The target was a SpaA-like prealbumin fold domain-containing protein from Cytophagales, of which the sequence used may represent a single domain. Its binding site spanned strands near the C-terminus, the long loop preceding them and a short helix.

Target sequence: MSFANFSFTNTDRTDDQIFNTNLKLTVLDEMGNPVEGATIKLYENEEDYNASENHIKEVFKTDKRGRVTIKDLDAEKYFVNVEKGDLNNYMTGNIVGPLENAKLNKANIIIN

Starting sequence of the 76-residue minibinder: QRRQRRRLRRQLRYLRRALRNGLDVYTYVLEPAPGGADDDDDDDDDVVLDPRVPREMSRERIINVIRMLERKLAAQ

The two are predicted to dock like this:
């Protein structure tokens, strides 16, 4: 197998890696405190997000530090629903992206 | 559950008022911050998504969020 042409000289490093695009979310309240047990759902388009239908992967929950890492994402952009009790992210940041390929993308999501 | 309803109703009133008065409603897009020129560390394989870009919510999206809030209130 020959990949030794000149067009790939600058990208050989990426050919040896698994293209895992990951998203690490930290959920915070208005005071900046991490929120444990917040429910997170990801959607690939606005229509599904608005209808609360066809979220991708499983439903996620944040850990004791308010965090969750979501792995192996294929789309560039996601709509994110985050809720804990009566707090939500409907107006505080619900669109993430474009995600950078083969990177761990980190975002803080505020719920209020 | 009464606290959840109060918070949801507050959000609903805000969105209905904004829609009625023709006011813009914004959300934030969390996107990669512009790269700095001083990126010297090998541990810079992480990307921070920053809520720096406000995006105007369309009238249709505001209405859909209102519907989501109404469904949550009705589920009680």
């Amino acid at each position: 197998m020959s990949f030794a042409n000149f067009s790939f000289t600058n990208t050989d490093r990426t050919d040896d890696q698994i293209f895992n695009t990951n998203l690490k979310l930290t959920v915070l309240d208005e005071m900046g405190n991490p929120v444990e047990g917040a429910t997170i759902k990801l959607y690939e388009n606005e229509e599904d997000y608005n209808a609360s239908e066809n979220h991708i992967k499983e439903v996620f929950k944040t850990d004791k530090r308010g965090r969750v890492t979501i792995k192996d994402l294929d789309a560039e952009k996601y709509f994110v629903n985050v809720e804990k009790g009566d707090l939500n992210n409907y107006m505080t940041g619900n669109i993430v992206g474009p995600l950078e390929n083969a990177k761990l993308n980190k975002a803080n999501i505020i719920i209020n | 559950q009464r606290r959840q309803r109060r918070r949801l109703r507050r959000q609903l009133r805000y969105l209905r008022r904004a829609l009625r008065n023709g006011l813009d409603v914004y959300t934030y897009v969390l996107e990669p911050a512009p790269g700095g020129a001083d990126d010297d560390d090998d541990d810079d394989d992480d990307v921070v998504l920053d809520p720096r870009v406000p995006r105007e919510m369309s009238r249709e999206r505001i209405i859909n969020v209102i519907r989501m809030l109404e469904r949550k209130l009705a589920a009680q």

In the starting complex, the binder's first helix lay against target D86 to M91, its first strand ran along T92 to P98, and its second strand paired with L104 and K106. Its second helix faced target Y49, N50, E83 and Y90. All structures and binding outcomes described here were computed, and none was measured. Each mutant was made from, and compared with, the best design up to that point, termed the working design.

## R3V

Binder R3, in the first helix, only grazed target D86. For R3V, the predicted outcome was essentially no change in affinity. The valine made no persistent contact, suggesting that the position contributed little, and the mutation was not kept.

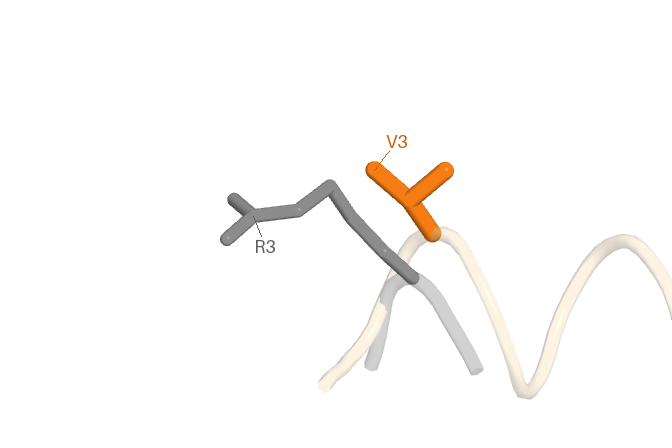
R3V, with the old binder overlaid on the new pose, the old side chain in gray and the new in orange; target residues, otherwise blue, were too distant to draw. Only one of the repeated predictions is pictured each time, with dashes for its possible hydrogen bonds; a bond that most other predictions lack is treated as absent in the text.

## Q11R and D45N

Binder Q11, in the first helix, hydrogen-bonded to target N88 and lay against M91, while loop residue D45 brushed target K103 and L104. Under Q11R and D45N, the modelled interface became stronger, and this mutant became the working design.

R11 reached the target's terminal N112, with hydrogen bonding that included its backbone, and N45 rested on K103 and paired backbones with L104. Binder R7 also gained a salt bridge to target E30. Arginine's longer reach and the extended strand pairing could each have helped, but their contributions were not separated.

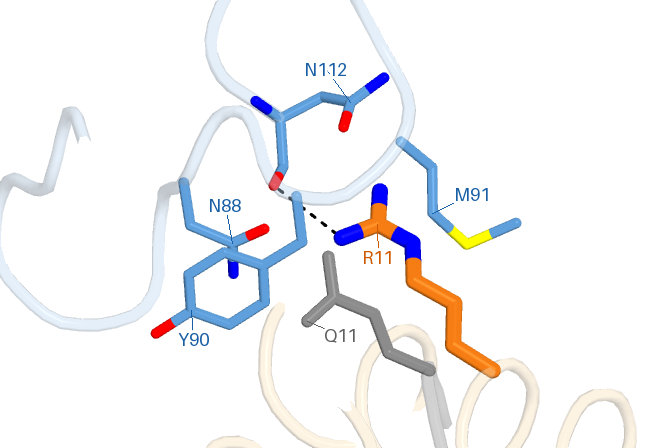
Q11R with target N88, Y90, M91 and N112.

## R11Y and L49Y

Binder R11 held target N112, while L49, in the second strand, lay along target N105 to A107 and paired backbones with K106. Once R11Y and L49Y were introduced, the design was predicted to bind far more weakly, and both were discarded.

No reliable model of the complex emerged, so new contacts could not be assigned. Loss of the arginine's hydrogen bonds and crowding of the paired strands by a tyrosine ring were both possible causes.

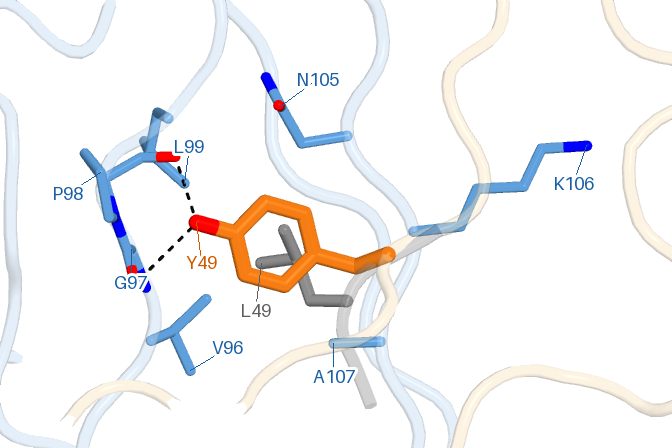
L49Y with target V96 to L99 and N105 to A107.

## R11A and V48I

This mutant combined R11A, at the residue bonded to target N112, with V48I, at a second-strand residue that scarcely reached target K106. Against the working design, it was predicted to bind far more weakly and was set aside.

A11 only grazed target M91, whereas I48 settled against K106. Since valine to isoleucine was a conservative change that added contact, losing the hold on N112 seemed the likelier cause.

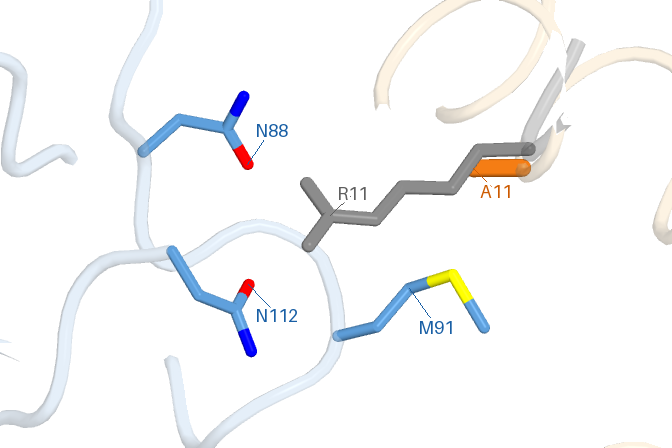
R11A with target N88, M91 and N112.

## M68F

Binder M68, in the second helix, rested on target Y90. For M68F, the predicted outcome was a loss of affinity, and methionine was retained.

The phenylalanine touched target E83 as well as Y90, and hydrogen bonds appeared elsewhere, although binder Y14 lost contact with target M91. A rigid ring may have fitted beside the charged E83 less well than a flexible methionine, but the contacts gave no clear explanation.

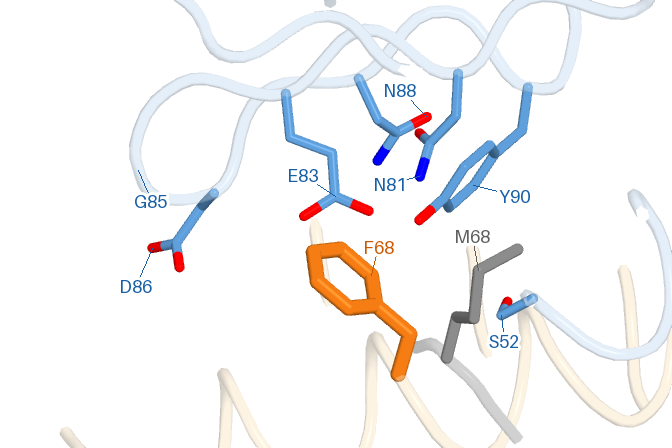
M68F with nearby target residues, including E83, N88 and Y90.

## K72N

Binder K72, in the second helix, formed a salt bridge with target E83, hydrogen-bonded to the G85 backbone and lay against D86 and Y90. Under K72N, the computed interface became much weaker, so the lysine stayed.

N72 made only a hydrogen bond to target Y90. This acidic patch probably required lysine's length and positive charge, neither of which asparagine could supply.

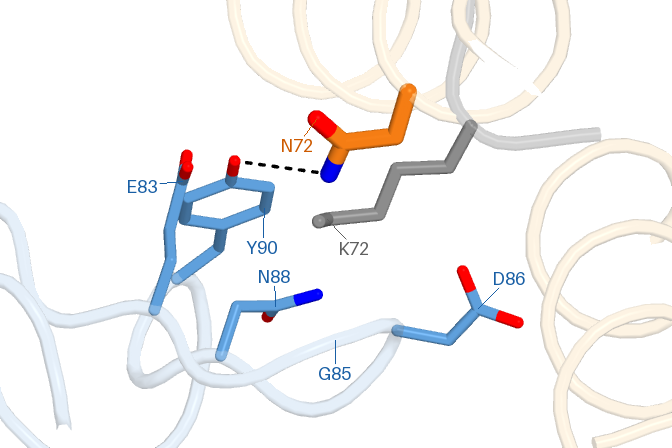
K72N with target E83, G85, D86, N88 and Y90.

## D46E and R61E

Binder D46, in the second strand, touched target L104 and formed a salt bridge with K106, while R61, in the second helix, leaned on target Y49 and N50. Once D46E and R61E were introduced, the design became a tighter predicted binder, and both were carried forward.

Binder E46 preserved the aspartate's contacts. E61 stayed against target Y49 and hydrogen-bonded to N94, despite lying near the like charge of the target's own E46. Binder T27 also gained a hydrogen bond to the target's Y90 backbone, and both T27 and R11 met target M91. Closer engagement of this loop may have outweighed the repulsion, though neither mutation could be credited alone.

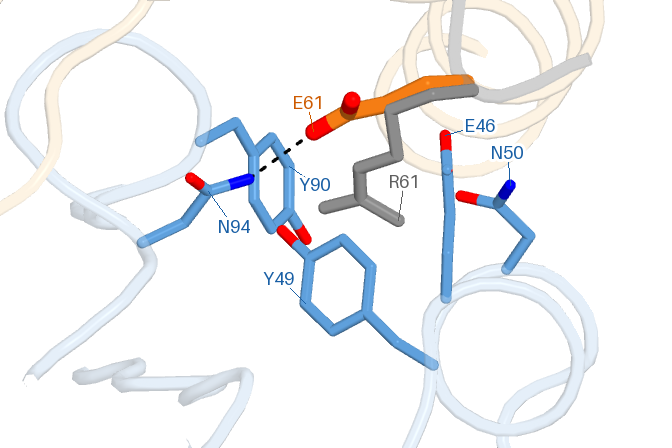
R61E with target E46, Y49, N50, Y90 and N94.

## E60A

Binder E60, in the second helix, made only marginal contact with target N50. Compared with the working design, the E60A mutant was predicted to bind more tightly, and it took that design's place.

A60 was equally marginal, so the contacts did not explain the gain. Alanine may have stabilized the helix or relieved repulsion with the newly acidic binder residue E61.

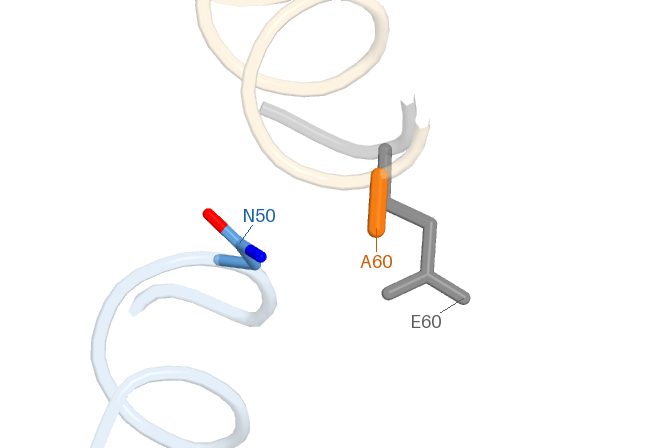
E60A with target N50.

## V29Y and E61G

Binder V29, in the first strand, sat against target I95, and E61 engaged target Y49 and N94. For V29Y with E61G, the predicted outcome was a large loss of affinity, and neither was kept.

Y29 still touched I95, but G61 had no lasting contact, and hydrogen bonds from binder T27 to target Y90 and from binder R55 to target N94 disappeared. Glycine may have loosened the helix as well as removing contacts, although the bulky tyrosine could also have disturbed the fit.

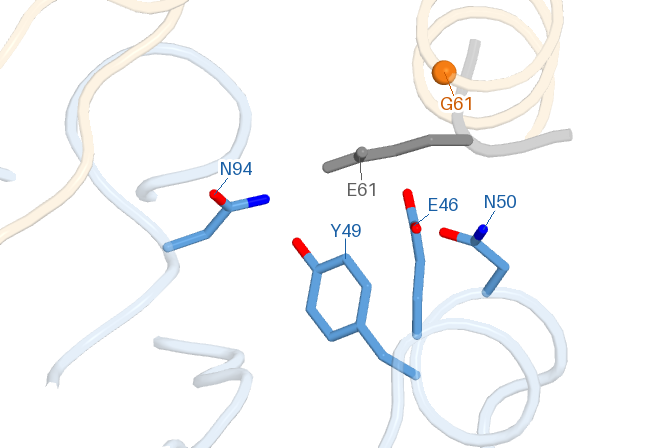
E61G with target E46, Y49, N50 and N94.

## Y26L and L69I

Binder Y26, in the first strand, skimmed target M91, and L69, in the second helix, lay on target Y90. Under Y26L and L69I, the modelled interface became neither appreciably stronger nor weaker, leaving the working design unchanged. Each replacement reproduced its predecessor's contact, which suggested tolerance of other hydrophobic shapes.

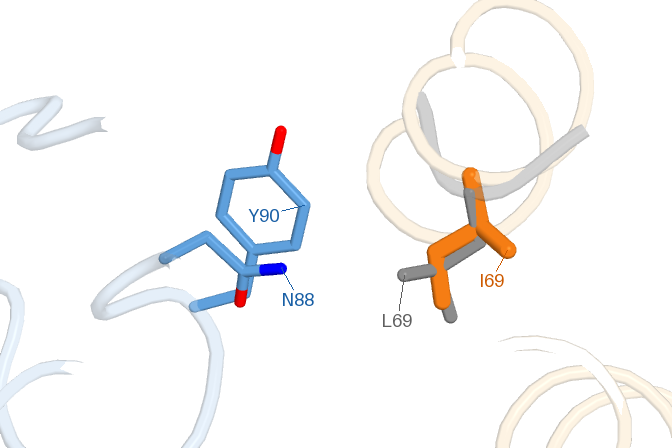
L69I with target N88 and Y90.

## D39E

Binder D39 lay in the acidic loop between the strands, without stable contact to the target. Once D39E was introduced, the design was expected to bind about as before, and the mutation was dropped. E39 likewise found no partner, as seemed reasonable for a charge-preserving change away from the interface.

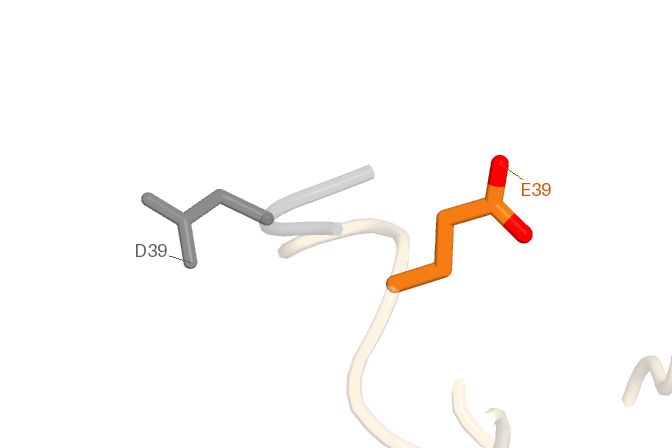
D39E, with the old binder overlaid on the new pose and no target residue near enough to draw.

## E46K

Binder E46 touched target L104 and formed a salt bridge with K106. The E46K mutant and the working design were predicted to bind about equally, and glutamate was retained.

K46 still lay against both residues, but now placed a positive charge beside target K106. Tolerance of this reversal suggested that the salt bridge contributed little, as is common for ion pairs exposed to water.

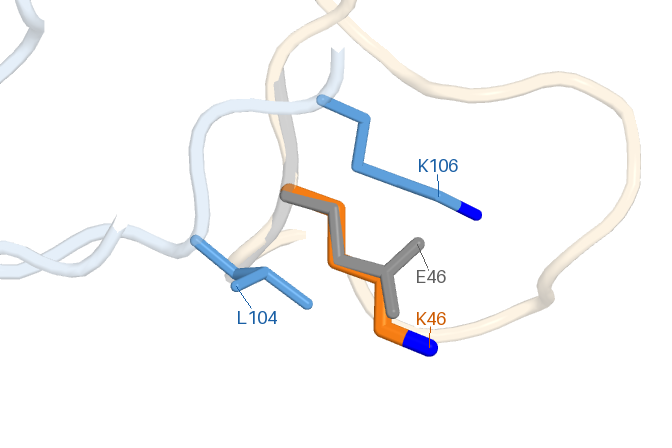
E46K with target L104 and K106.

## R5H and E31I

Binder R5, in the first helix, lightly touched target D86, as E31, in the first strand, did target G97 and P98. For R5H with E31I, the predicted outcome was little or no change in affinity, and neither was adopted. H5 and I31 only brushed D86 and G97, respectively, so both positions appeared peripheral.

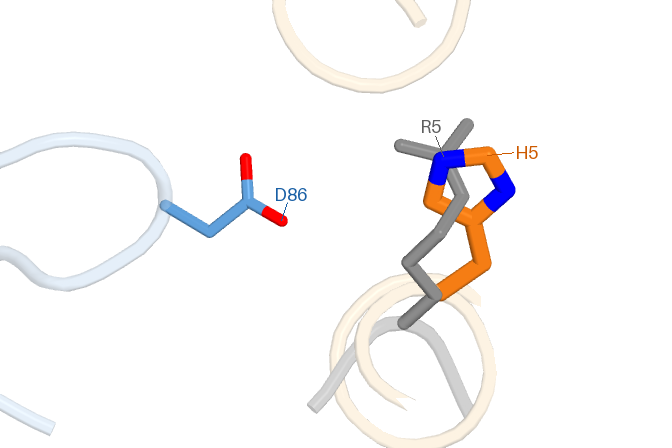
R5H with target D86.

## L8T and L30Y

Binder L8, in the first helix, rested on target D86, while L30, in the first strand, paired backbones with target I95 and G97. Under L8T and L30Y, the computed interface remained about as strong, and the working design stood.

T8 lost its contact. Y30 kept the pairing, hydrogen-bonded to the target backbone at T92 and I110, and lay against G93, V96 and A107 to I109, while binder L49 lost contact with target A107. The losses, or the cost of burying a hydroxyl group, may have offset these extensive gains.

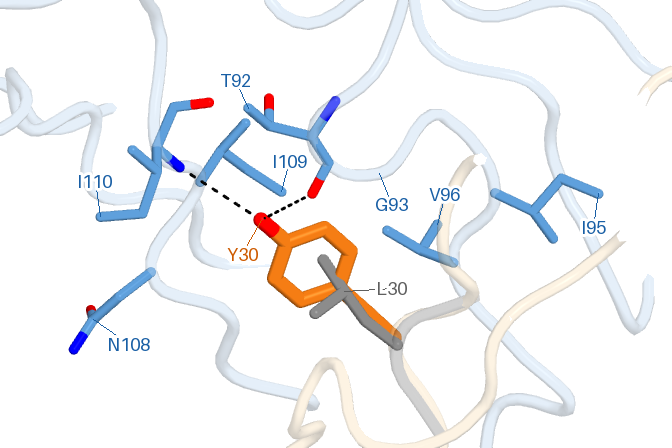
L30Y with target T92, G93, I95, V96 and N108 to I110.

## R52A and L69A

Binder R52, in the second strand, scarcely reached target T92 and I110, and L69 lay on target Y90. Once R52A and L69A were introduced, predicted binding was neither clearly tighter nor weaker, and the pair was not kept. A52 had no persistent contact and A69 only grazed Y90, implying that neither large side chain was essential.

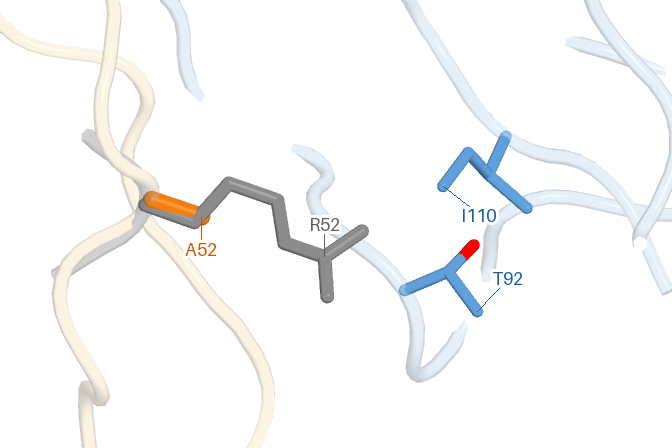
R52A with target T92 and I110.

## T27L

Binder T27, in the first strand, hydrogen-bonded to the target backbone at Y90 and G93 and touched M91. Relative to the working design, the T27L mutant was predicted to bind far more weakly and was rejected.

Leucine retained only the M91 contact, and neighboring binder Y28 lost its backbone pairing with target N94. The threonine hydroxyl probably anchored the strand to the target loop in a way that a larger, nonpolar side chain could not.

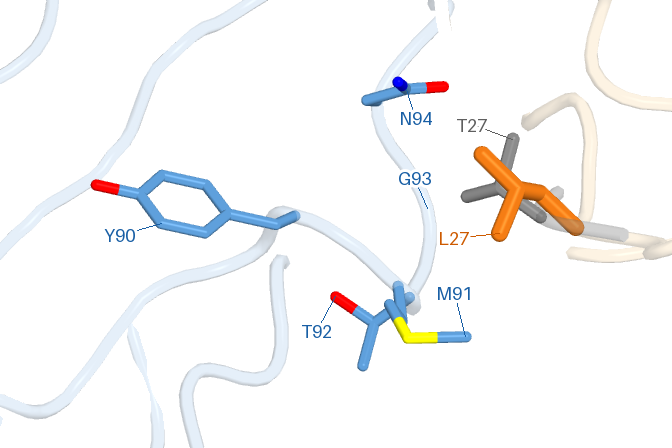
T27L with target Y90 to N94.

## T27Q

T27Q replaced the same threonine, which bridged the target backbone at Y90 and G93, with a longer polar residue. The predicted outcome was a loss of affinity, less severe than with leucine, and threonine was retained.

Q27 hydrogen-bonded to the target backbone at Y90, G93 and N94, yet binder Y28 again lost its pairing with N94, along with its contact to T92. Polarity thus appeared insufficient, and a small side chain was probably also needed for the strand to sit close.

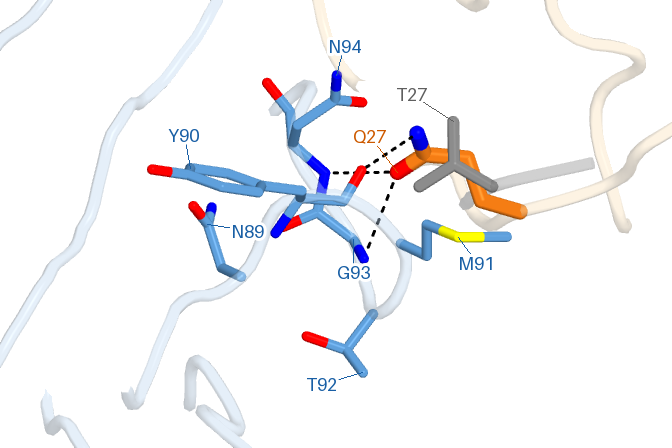
T27Q with target N89 to N94.

## The final design and the target's preferences

The best design carried Q11R, D45N, D46E, E60A and R61E. It had a confidently modelled interface and was predicted to bind far more tightly than the starting design.

Final sequence: QRRQRRRLRRRLRYLRRALRNGLDVYTYVLEPAPGGADDDDDDDNEVVLDPRVPREMSRAEIINVIRMLERKLAAQ

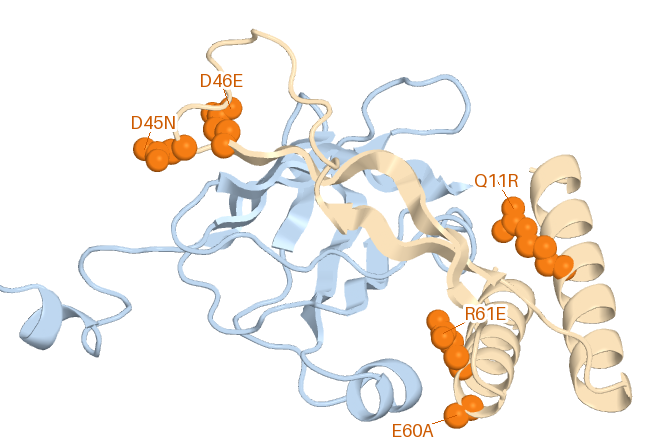
The final complex, with the target in pale blue, the binder in pale orange and side chains differing from the start as orange spheres.

The predictions favored a binder whose strands paired with the target backbone at N94 to G97 and at L104 and K106, secured by well-placed polar side chains. The clearest preferences, each isolated by single mutations, were a small hydrogen-bonding threonine at binder position 27 and a long, positive lysine at 72, facing target E83. Arginine at 11, reaching target N112, also appeared important, as did a side chain at 61 able to engage target Y49 and N94, although both inferences rested on double mutants. Methionine was preferred to phenylalanine at 68, and alanine to glutamate at 60.

Binder positions 3, 5, 8, 26, 30, 31, 39, 46, 52 and 69 tolerated the substitutions tried, and added contacts alone did not ensure higher predicted affinity. The predictions argued against enlarging T27, replacing K72 with a short neutral residue or disturbing the backbone pairing, and more tentatively against removing R11, placing glycine at 61, or introducing tyrosine at 29 or 49.